The binder covers a patch of Ubiquitin-related modifier 1, a fungal protein, where β-strands present leucine and valine side chains, with acidic residues and loops around them. The binder is a 73-residue minibinder that lays two helices across this surface.

Target sequence: MGSHMTGENGQLALLDITVEFTGGLEMLFSNQRKHKISLPSLDITGAPSNIAYLIKYLCQNLMKDERKELFVLDDSVRPGILVLINDADWELEGEEQYRIQQNDNILFVSTLHGG

Starting binder sequence: QEEEEEEEEEEEARMQKFAHEVFQYLLKRSRRRGLKFEKIIKIYQRIVKHFKRFIEWLRKKRKMKRKEKKKKQ

This is the structural model for those sequences.
């Protein structure tokens, strides 16, 4: 299937964002710390894409390691992972509910190996 | 017993190396993004807080593992 078949322009706009991983998490994502991705602006239900959707998107489309528990617990990041949205702690921005904007920078920080 | 103490010492050394490496990454990233010193300090404080949460989580897993061994006799 070609890339042309994935472009349904009438209902889907893309958000160009940067996602970064450090502290060992990058091992789950091809040992690449910085990822520029084009995220759908709407999730599968048609709601605006938020961090919760981004987490699922990363696991489904970028993760190359089957050990999802090193990144996700109970549909969110596991304990000990810090999330920064444009250099602000996501706790100040609404956590999983933050609506992702064009050109956002999202950083995930934690140790992969510590237990 | 002695092996468990050696594992904890090695874990602490890895955690210290981890904290150093993450801080160096944040310094380079912060310079590229033009962040002020006060913001860098706040970010680092958040990282330390999450690092402590992770250590506590690991210690809880070890306590649960020890309880499971006692149950088996």
């Amino acid at each position: 299937m070609g890339s042309h078949m994935t472009g349904e322009n009438g209902q889907l706009a893309l958000l160009d964002i940067t996602v970064e991983f450090t502290g060992g998490l990058e091992m789950l994502f091809s040992n690449q710390r910085k990822h520029k991705i084009s995220l759908p602006s709407l999730d599968i239900t048609g709601a605006p894409s938020n961090i919760a959707y981004l987490i699922k998107y990363l696991c489904q489309n970028l993760m190359k390691d089957e050990r999802k528990e090193l990144f996700v617990l109970d549909d969110s990041v596991r304990p000990g992972i810090l999330v920064l949205i444009n250099d602000a702690d996501w706790e100040l921005e609404g956590e999983e509910q933050y609506r992702i904007q064009q050109n956002d920078n999202i950083l995930f920080v934690s140790t992969l190996h510590g237990g | 017993q002695e092996e468990e103490e050696e594992e904890e010492e090695e874990e602490e050394a890895r955690m210290q190396k981890f904290a150093h490496e993450v801080f160096q990454y944040l310094l380079k990233r912060s310079r590229r993004r033009g962040l002020k010193f006060e913001k860098i300090i706040k970010i680092y404080q958040r990282i330390v807080k999450h690092f402590k949460r992770f250590i506590e989580w690991l210690r809880k897993k070890r306590k649960m593992k020890r309880k499971e061994k006692k149950k088996k006799q």

Every structure and binding outcome here is a computer prediction rather than a measurement. Each step edits the template, meaning the best design so far.

## Step 1: V22→A and R29→F

Do V22→A and R29→F bring stronger predicted binding than the starting design has? No, it weakens greatly, and the start remains the template.

In the binder's first helix, V22 rests against target V109. R29 forms salt bridges with target E20 and D87, hydrogen-bonds to N105 and lies against L107. The variant cannot be placed reliably on the target. Alanine offers less hydrophobic surface and phenylalanine cannot pair with acids, so either edit could be responsible.

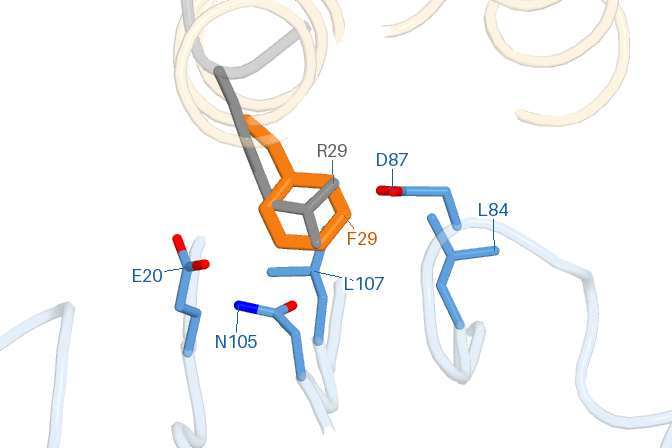
R29→F, laid onto the earlier pose near target E20, D87, N105 and L107, with the old side chain gray, the new one orange and target residues blue. Dashes in these pictures mark polar contacts in a single prediction; the text counts only contacts that most of the models share.

## Step 2: R14→H

Is the R14→H version a better binder than the template? Yes, it is predicted to be better, and it becomes the template.

R14, in the first helix, only grazes target H113. Histidine instead sits against target T111 and hydrogen-bonds to it, while binder M15 loses contact with that threonine. The compact polar ring probably suits this loop better than a long, flexible arginine.

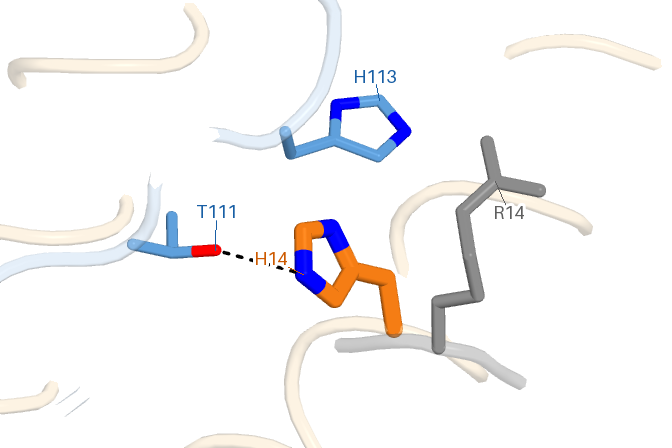
R14→H beside target T111 and H113.

## Step 3: F18→Y

For binding to the target, is F18→Y an upgrade or a downgrade? A predicted downgrade, so F18 stays.

This first-helix phenylalanine contacts target G23, S110 and T111. Tyrosine keeps G23 and T111, reaches L112 and hydrogen-bonds to the backbone of S110 and T111, but binder F54 loses target R78. The new bonds may not repay the cost of stripping water from a hydroxyl and making room for it.

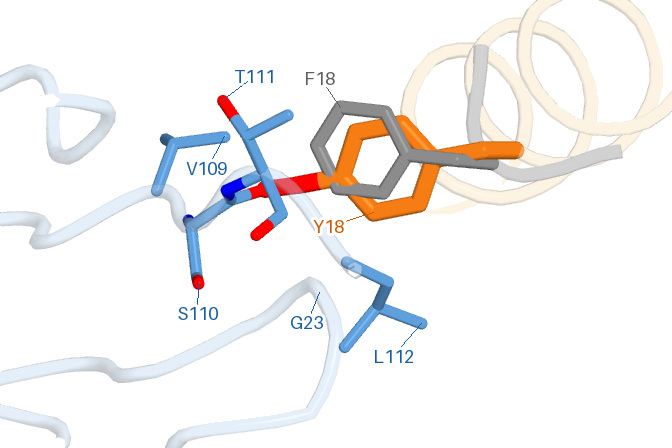
F18→Y among target G23, S110, T111 and L112.

## Step 4: L35→E and L58→Y

What is the verdict on L35→E with L58→Y: tighter, looser or the same? Looser, by prediction, and neither edit is kept.

L35, in the binder's connecting loop, leans on target D87, so glutamate puts one negative charge beside another. In the second helix, L58 brushes target H113 and G114, whereas tyrosine finds no lasting contact. Binder K39 gains a salt bridge to D87, but binder R29 and R33 lose some packing. Repulsion is a plausible cause, though the edits are not tested apart.

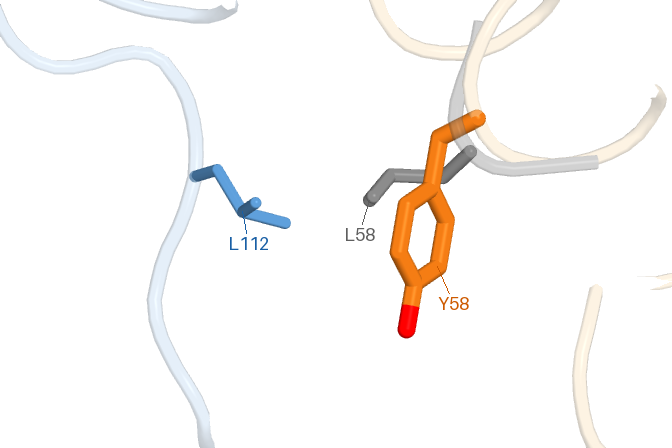
L58→Y near target L112, with the old binder laid onto the new pose.

## Step 5: I43→V

Would ordering I43→V give you a better binder than the template? No, a worse one is expected, and I43 stays.

Both side chains reach from the second helix to target L84, so the contacts alone do not explain the drop. Valine is one carbon smaller and may fill the space less well.

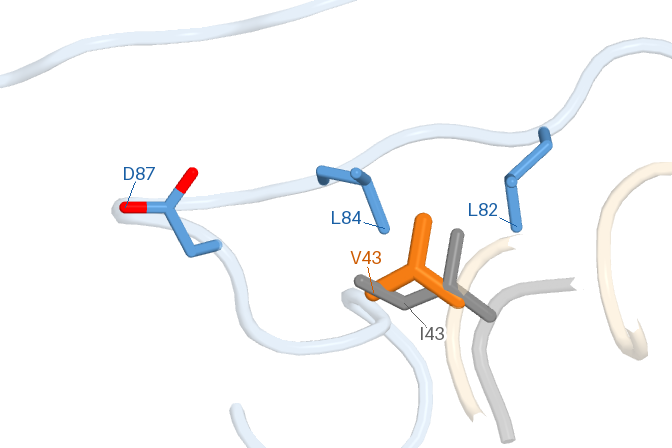
I43→V near target L82, L84 and D87.

## Step 6: R33→H and R46→Y

R33→H with R46→Y: good idea or bad idea for binding? Bad idea; predicted binding drops sharply, and the template stands.

Binder R33, in the first helix, forms a salt bridge with target D87 and touches N105. R46, in the second, lies on target L82 and pairs with D89 and E91. No dependable pose emerges for the variant. Swapping flexible, positive side chains for rings may spoil both charge pairing and fit, but each edit's share is unknown.

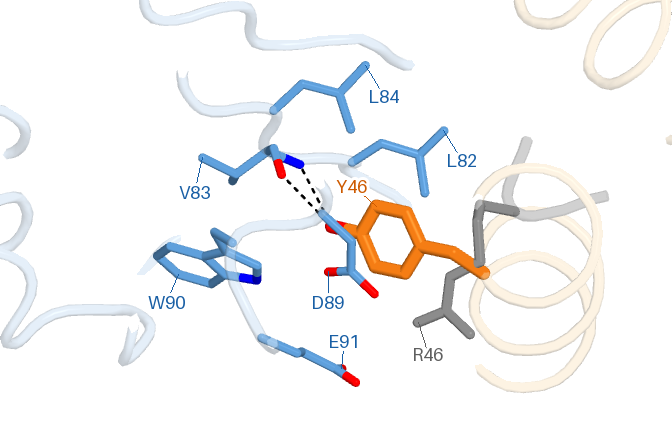
R46→Y near target L82, D89, W90 and E91.

## Step 7: R29→M

Does R29→M bring stronger binding than the template's? No, modelled binding weakens, and R29 stays.

Arginine's links to target E20, D87, N105 and L107 give way to a glancing contact with D87, and binder R33 loses N105. Methionine is long and flexible but uncharged, which suggests that this site depends on arginine's charged, hydrogen-bonding tip.

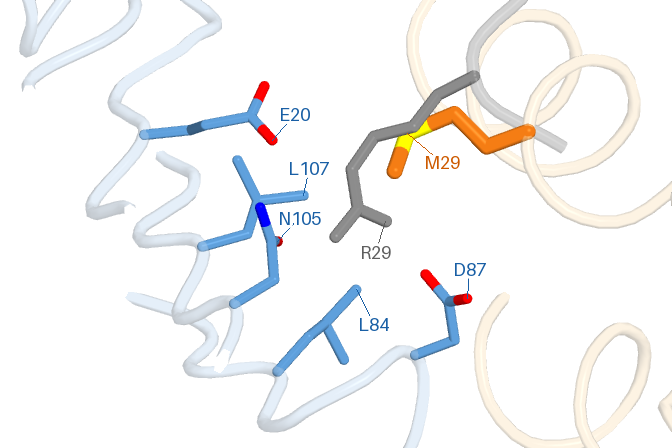
R29→M among target E20, D87, N105 and L107.

## Step 8: Y25→F

Is the Y25→F version a better binder than the template? No, it is predicted to be far poorer and is set aside.

Y25, in the first helix, hydrogen-bonds to target E20 and rests against T22 and the target's own R33. Phenylalanine lacks only the hydroxyl, yet the variant has no trustworthy pose. That group probably helps position the helix among these polar neighbours.

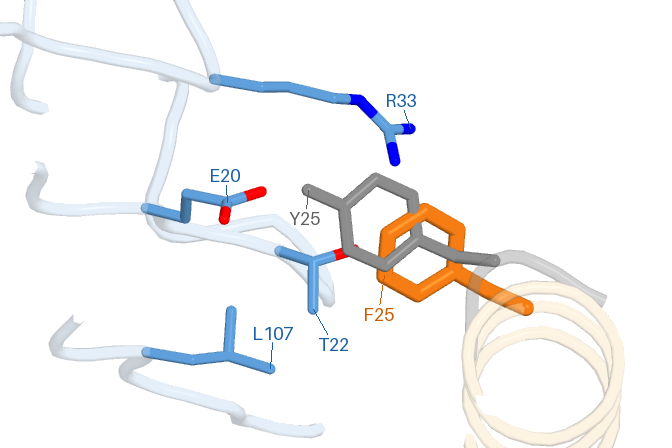
Y25→F beside target E20, T22, R33 and L107.

## Step 9: R33→K and K39→H

Is the variant with R33→K and K39→H an upgrade or a downgrade? A large downgrade in predicted binding, so the template is unchanged.

Lysine at binder position 33 keeps the salt bridge to target D87 but loses arginine's packing against D87 and N105. At position 39, in the second helix, histidine keeps a hydrogen bond to the D87 backbone but also loses packing. Close fit around D87 may matter alongside charge, although neither edit is isolated.

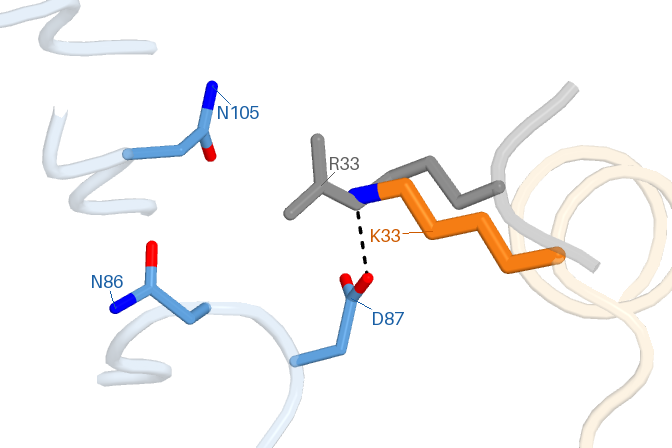
R33→K near target N86, D87 and N105.

## Step 10: A19→F and H50→A

What is the verdict on A19→F with H50→A: tighter, looser or the same? Tighter, as computed, and both edits enter the template.

Position 19, in the first helix, makes no stable target contact before or after. In the second helix, H50 meets target G80, I81 and L82, while alanine retains only L82. The contacts do not explain the gain. A small nonpolar residue may sit more comfortably by L82, or phenylalanine may steady the binder itself.

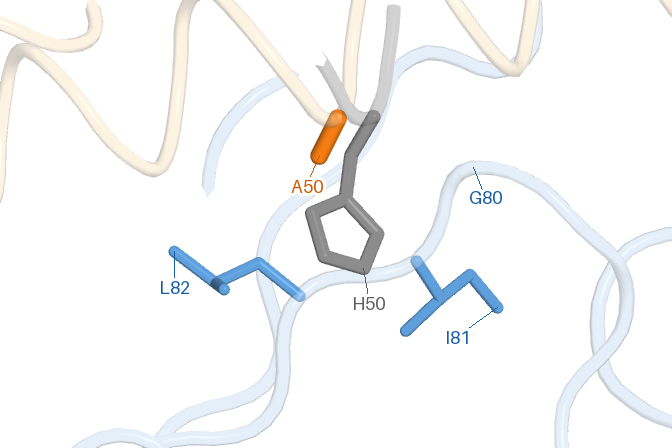
H50→A beside target G80, I81 and L82.

## Step 11: R46→H

Would ordering R46→H give you a better binder than you have now? No, the prediction is a worse binder, and the edit is dropped.

In this template R46 lies on target L82 and forms a salt bridge with D89. Histidine touches and hydrogen-bonds to D89 but gives up L82, while binder R33 and K39 lose contacts with target D87. The polar ring may be a poor match for the leucine and may unsettle neighbouring contacts.

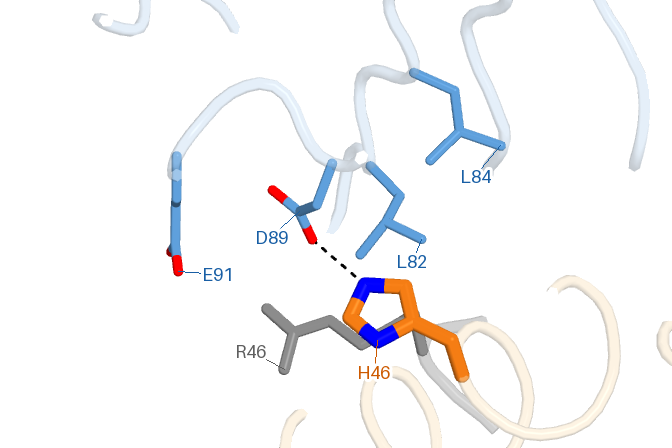
R46→H near target L82, D89 and E91.

## Step 12: R33→H and A50→K

R33→H with A50→K: good idea or bad idea? Bad idea; computed binding falls steeply, and neither is carried forward.

The template has binder R33 paired with target D87 and A50 against target L82; the variant's placement is too uncertain to read contacts from. Histidine probably forfeits the salt bridge, and lysine may crowd the leucine. Both variants containing R33→H fare very poorly, but each carries another edit.

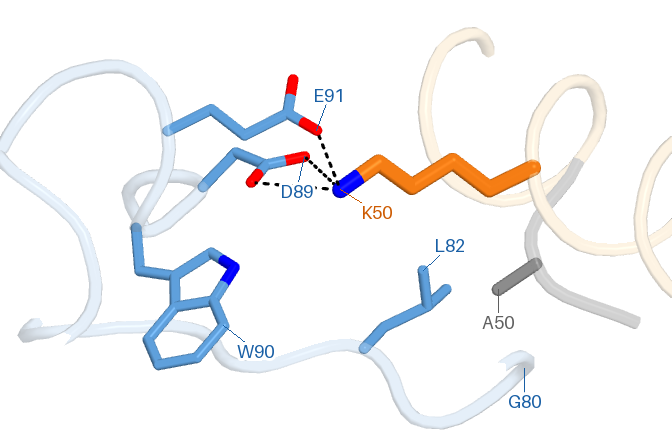
A50→K near target G80, L82, D89 and E91.

## Step 13: I43→M

Does I43→M strengthen binding relative to the template? No, predicted binding is much weaker, and I43 stays.

Methionine still meets target L84, but contacts change along the first helix. Binder F18 loses target S110, binder R32 loses a salt bridge to target E20, and binder L26 replaces V22 against target V109. Together with the valine result, this suggests that isoleucine's particular size and shape help seat the helices.

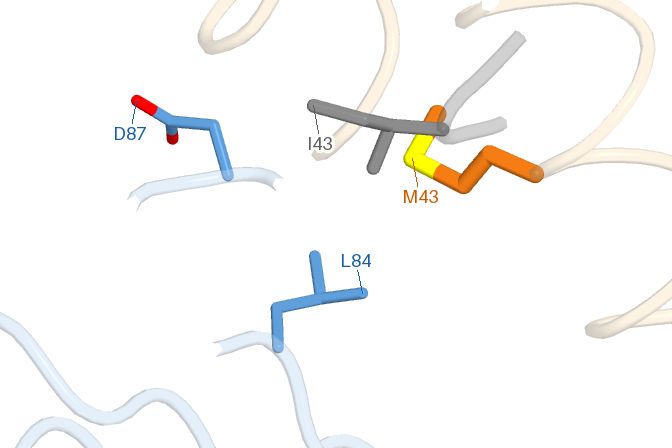
I43→M beside target L84 and D87.

## Step 14: R46→A and F54→G

Is the version with R46→A and F54→G a better binder than the template? Yes, it is modelled as better and becomes the new template.

A46 loses the salt bridge but sits against target L82 and D89. In the same helix, F54 contacts target R78 and T111, whereas glycine only skims P79, G80 and L112. The binder shifts: its F18 gains target L112 and H113, and its I47 gains T111. Binder H14, F18 and V22 let go of target H113, S110 and V109, respectively.

Removing bulk may allow a better seating, which the rings tried at position 46 might obstruct. Neither edit can take the credit alone.

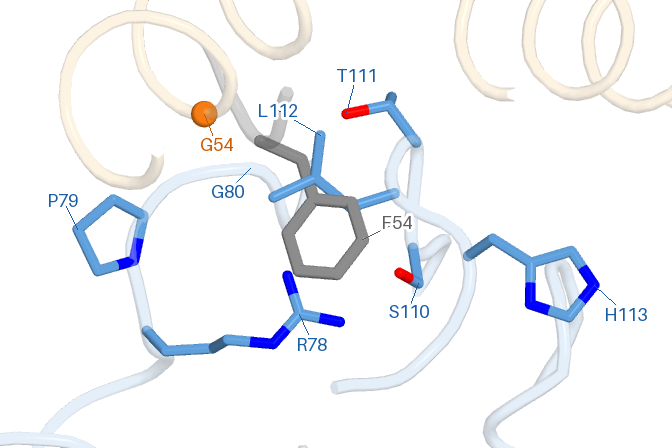
F54→G among target R78, P79, G80, T111 and L112.

## Step 15: K49→R and L58→G

For binding, is K49→R with L58→G an upgrade or a downgrade? A large predicted downgrade, so both are discarded.

In the second helix, K49 pairs with target E91, while arginine pairs with D89 instead. L58 now rests on target L112; glycine loses that contact, and binder F51 and W57 lose L112 too. New polar links from binder Y25 and R32 to target E20 do not compensate. Loss of the hydrophobic cluster is a likely cause, perhaps worsened by glycine loosening the helix, but the switched salt bridge may contribute.

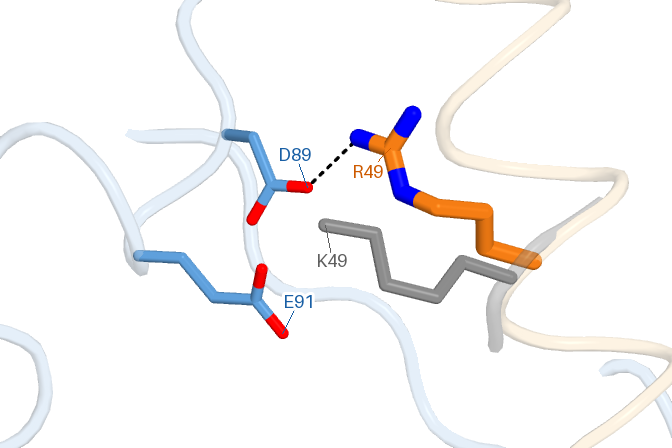
K49→R beside target D89 and E91.

## Step 16: M15→S

What is the verdict on M15→S: tighter, looser or the same? About the same in predicted binding, so the template keeps M15.

This first-helix methionine has no persistent target contact, and serine only brushes target T111. The position appears to contribute little in this pose.

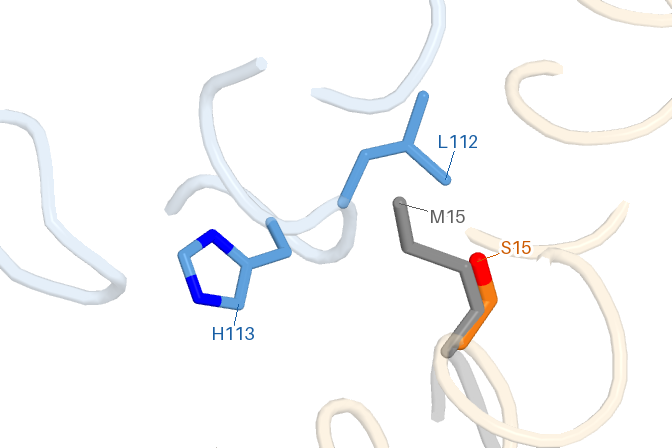
M15→S near target L112 and H113.

## The resulting design

The best design is the template from step 14, carrying R14→H, A19→F, R46→A, H50→A and F54→G. It is predicted to bind far better than the start, and its interface is modelled with confidence.

Final binder sequence: QEEEEEEEEEEEAHMQKFFHEVFQYLLKRSRRRGLKFEKIIKIYQAIVKAFKRGIEWLRKKRKMKRKEKKKKQ

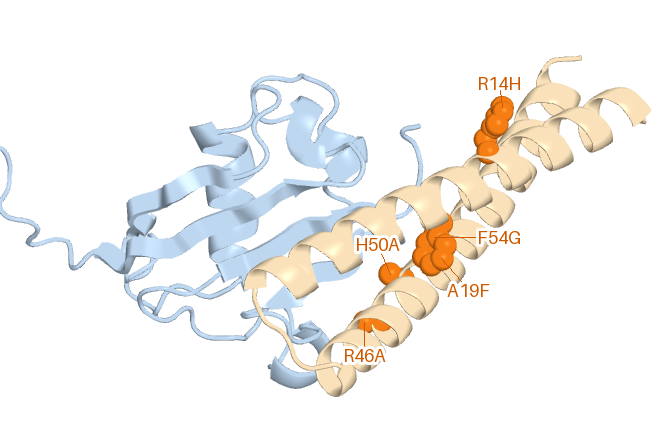
The whole final complex, with the target pale blue, the binder pale orange and side chains that differ from the start as orange spheres.

## What this target wants

The predictions favor nonpolar side chains over the target's strands: binder L26 on V109, I43 on L84, and A46, I47 and A50 on L82. Isoleucine at 43 outperforms both valine and methionine. Small residues at 46, 50 and 54 do well, although each arrives as part of a paired edit.

Around the target's T111 and L112, the favored design places aromatic and aliphatic side chains: binder F18, F19, F51, W57 and L58. Histidine is preferred to arginine at binder position 14, while position 15 tolerates serine.

At the acidic residues, the predictions favor binder R29 against target E20 and D87, binder R33 against D87, and binder K49 and R53 against E91. Binder L35 and K39 also fit against D87. Tyrosine is preferred to phenylalanine at binder position 25, although its hydrogen bond to E20 is absent from the final pose.

They argue against removing the charge at binder position 29, adding a hydroxyl at 18 or putting a ring at 46. Less certainly, since the evidence comes from paired edits, they also disfavor replacing arginine at 33, an acid at 35, lysine at 50, and arginine at 49 together with glycine at 58.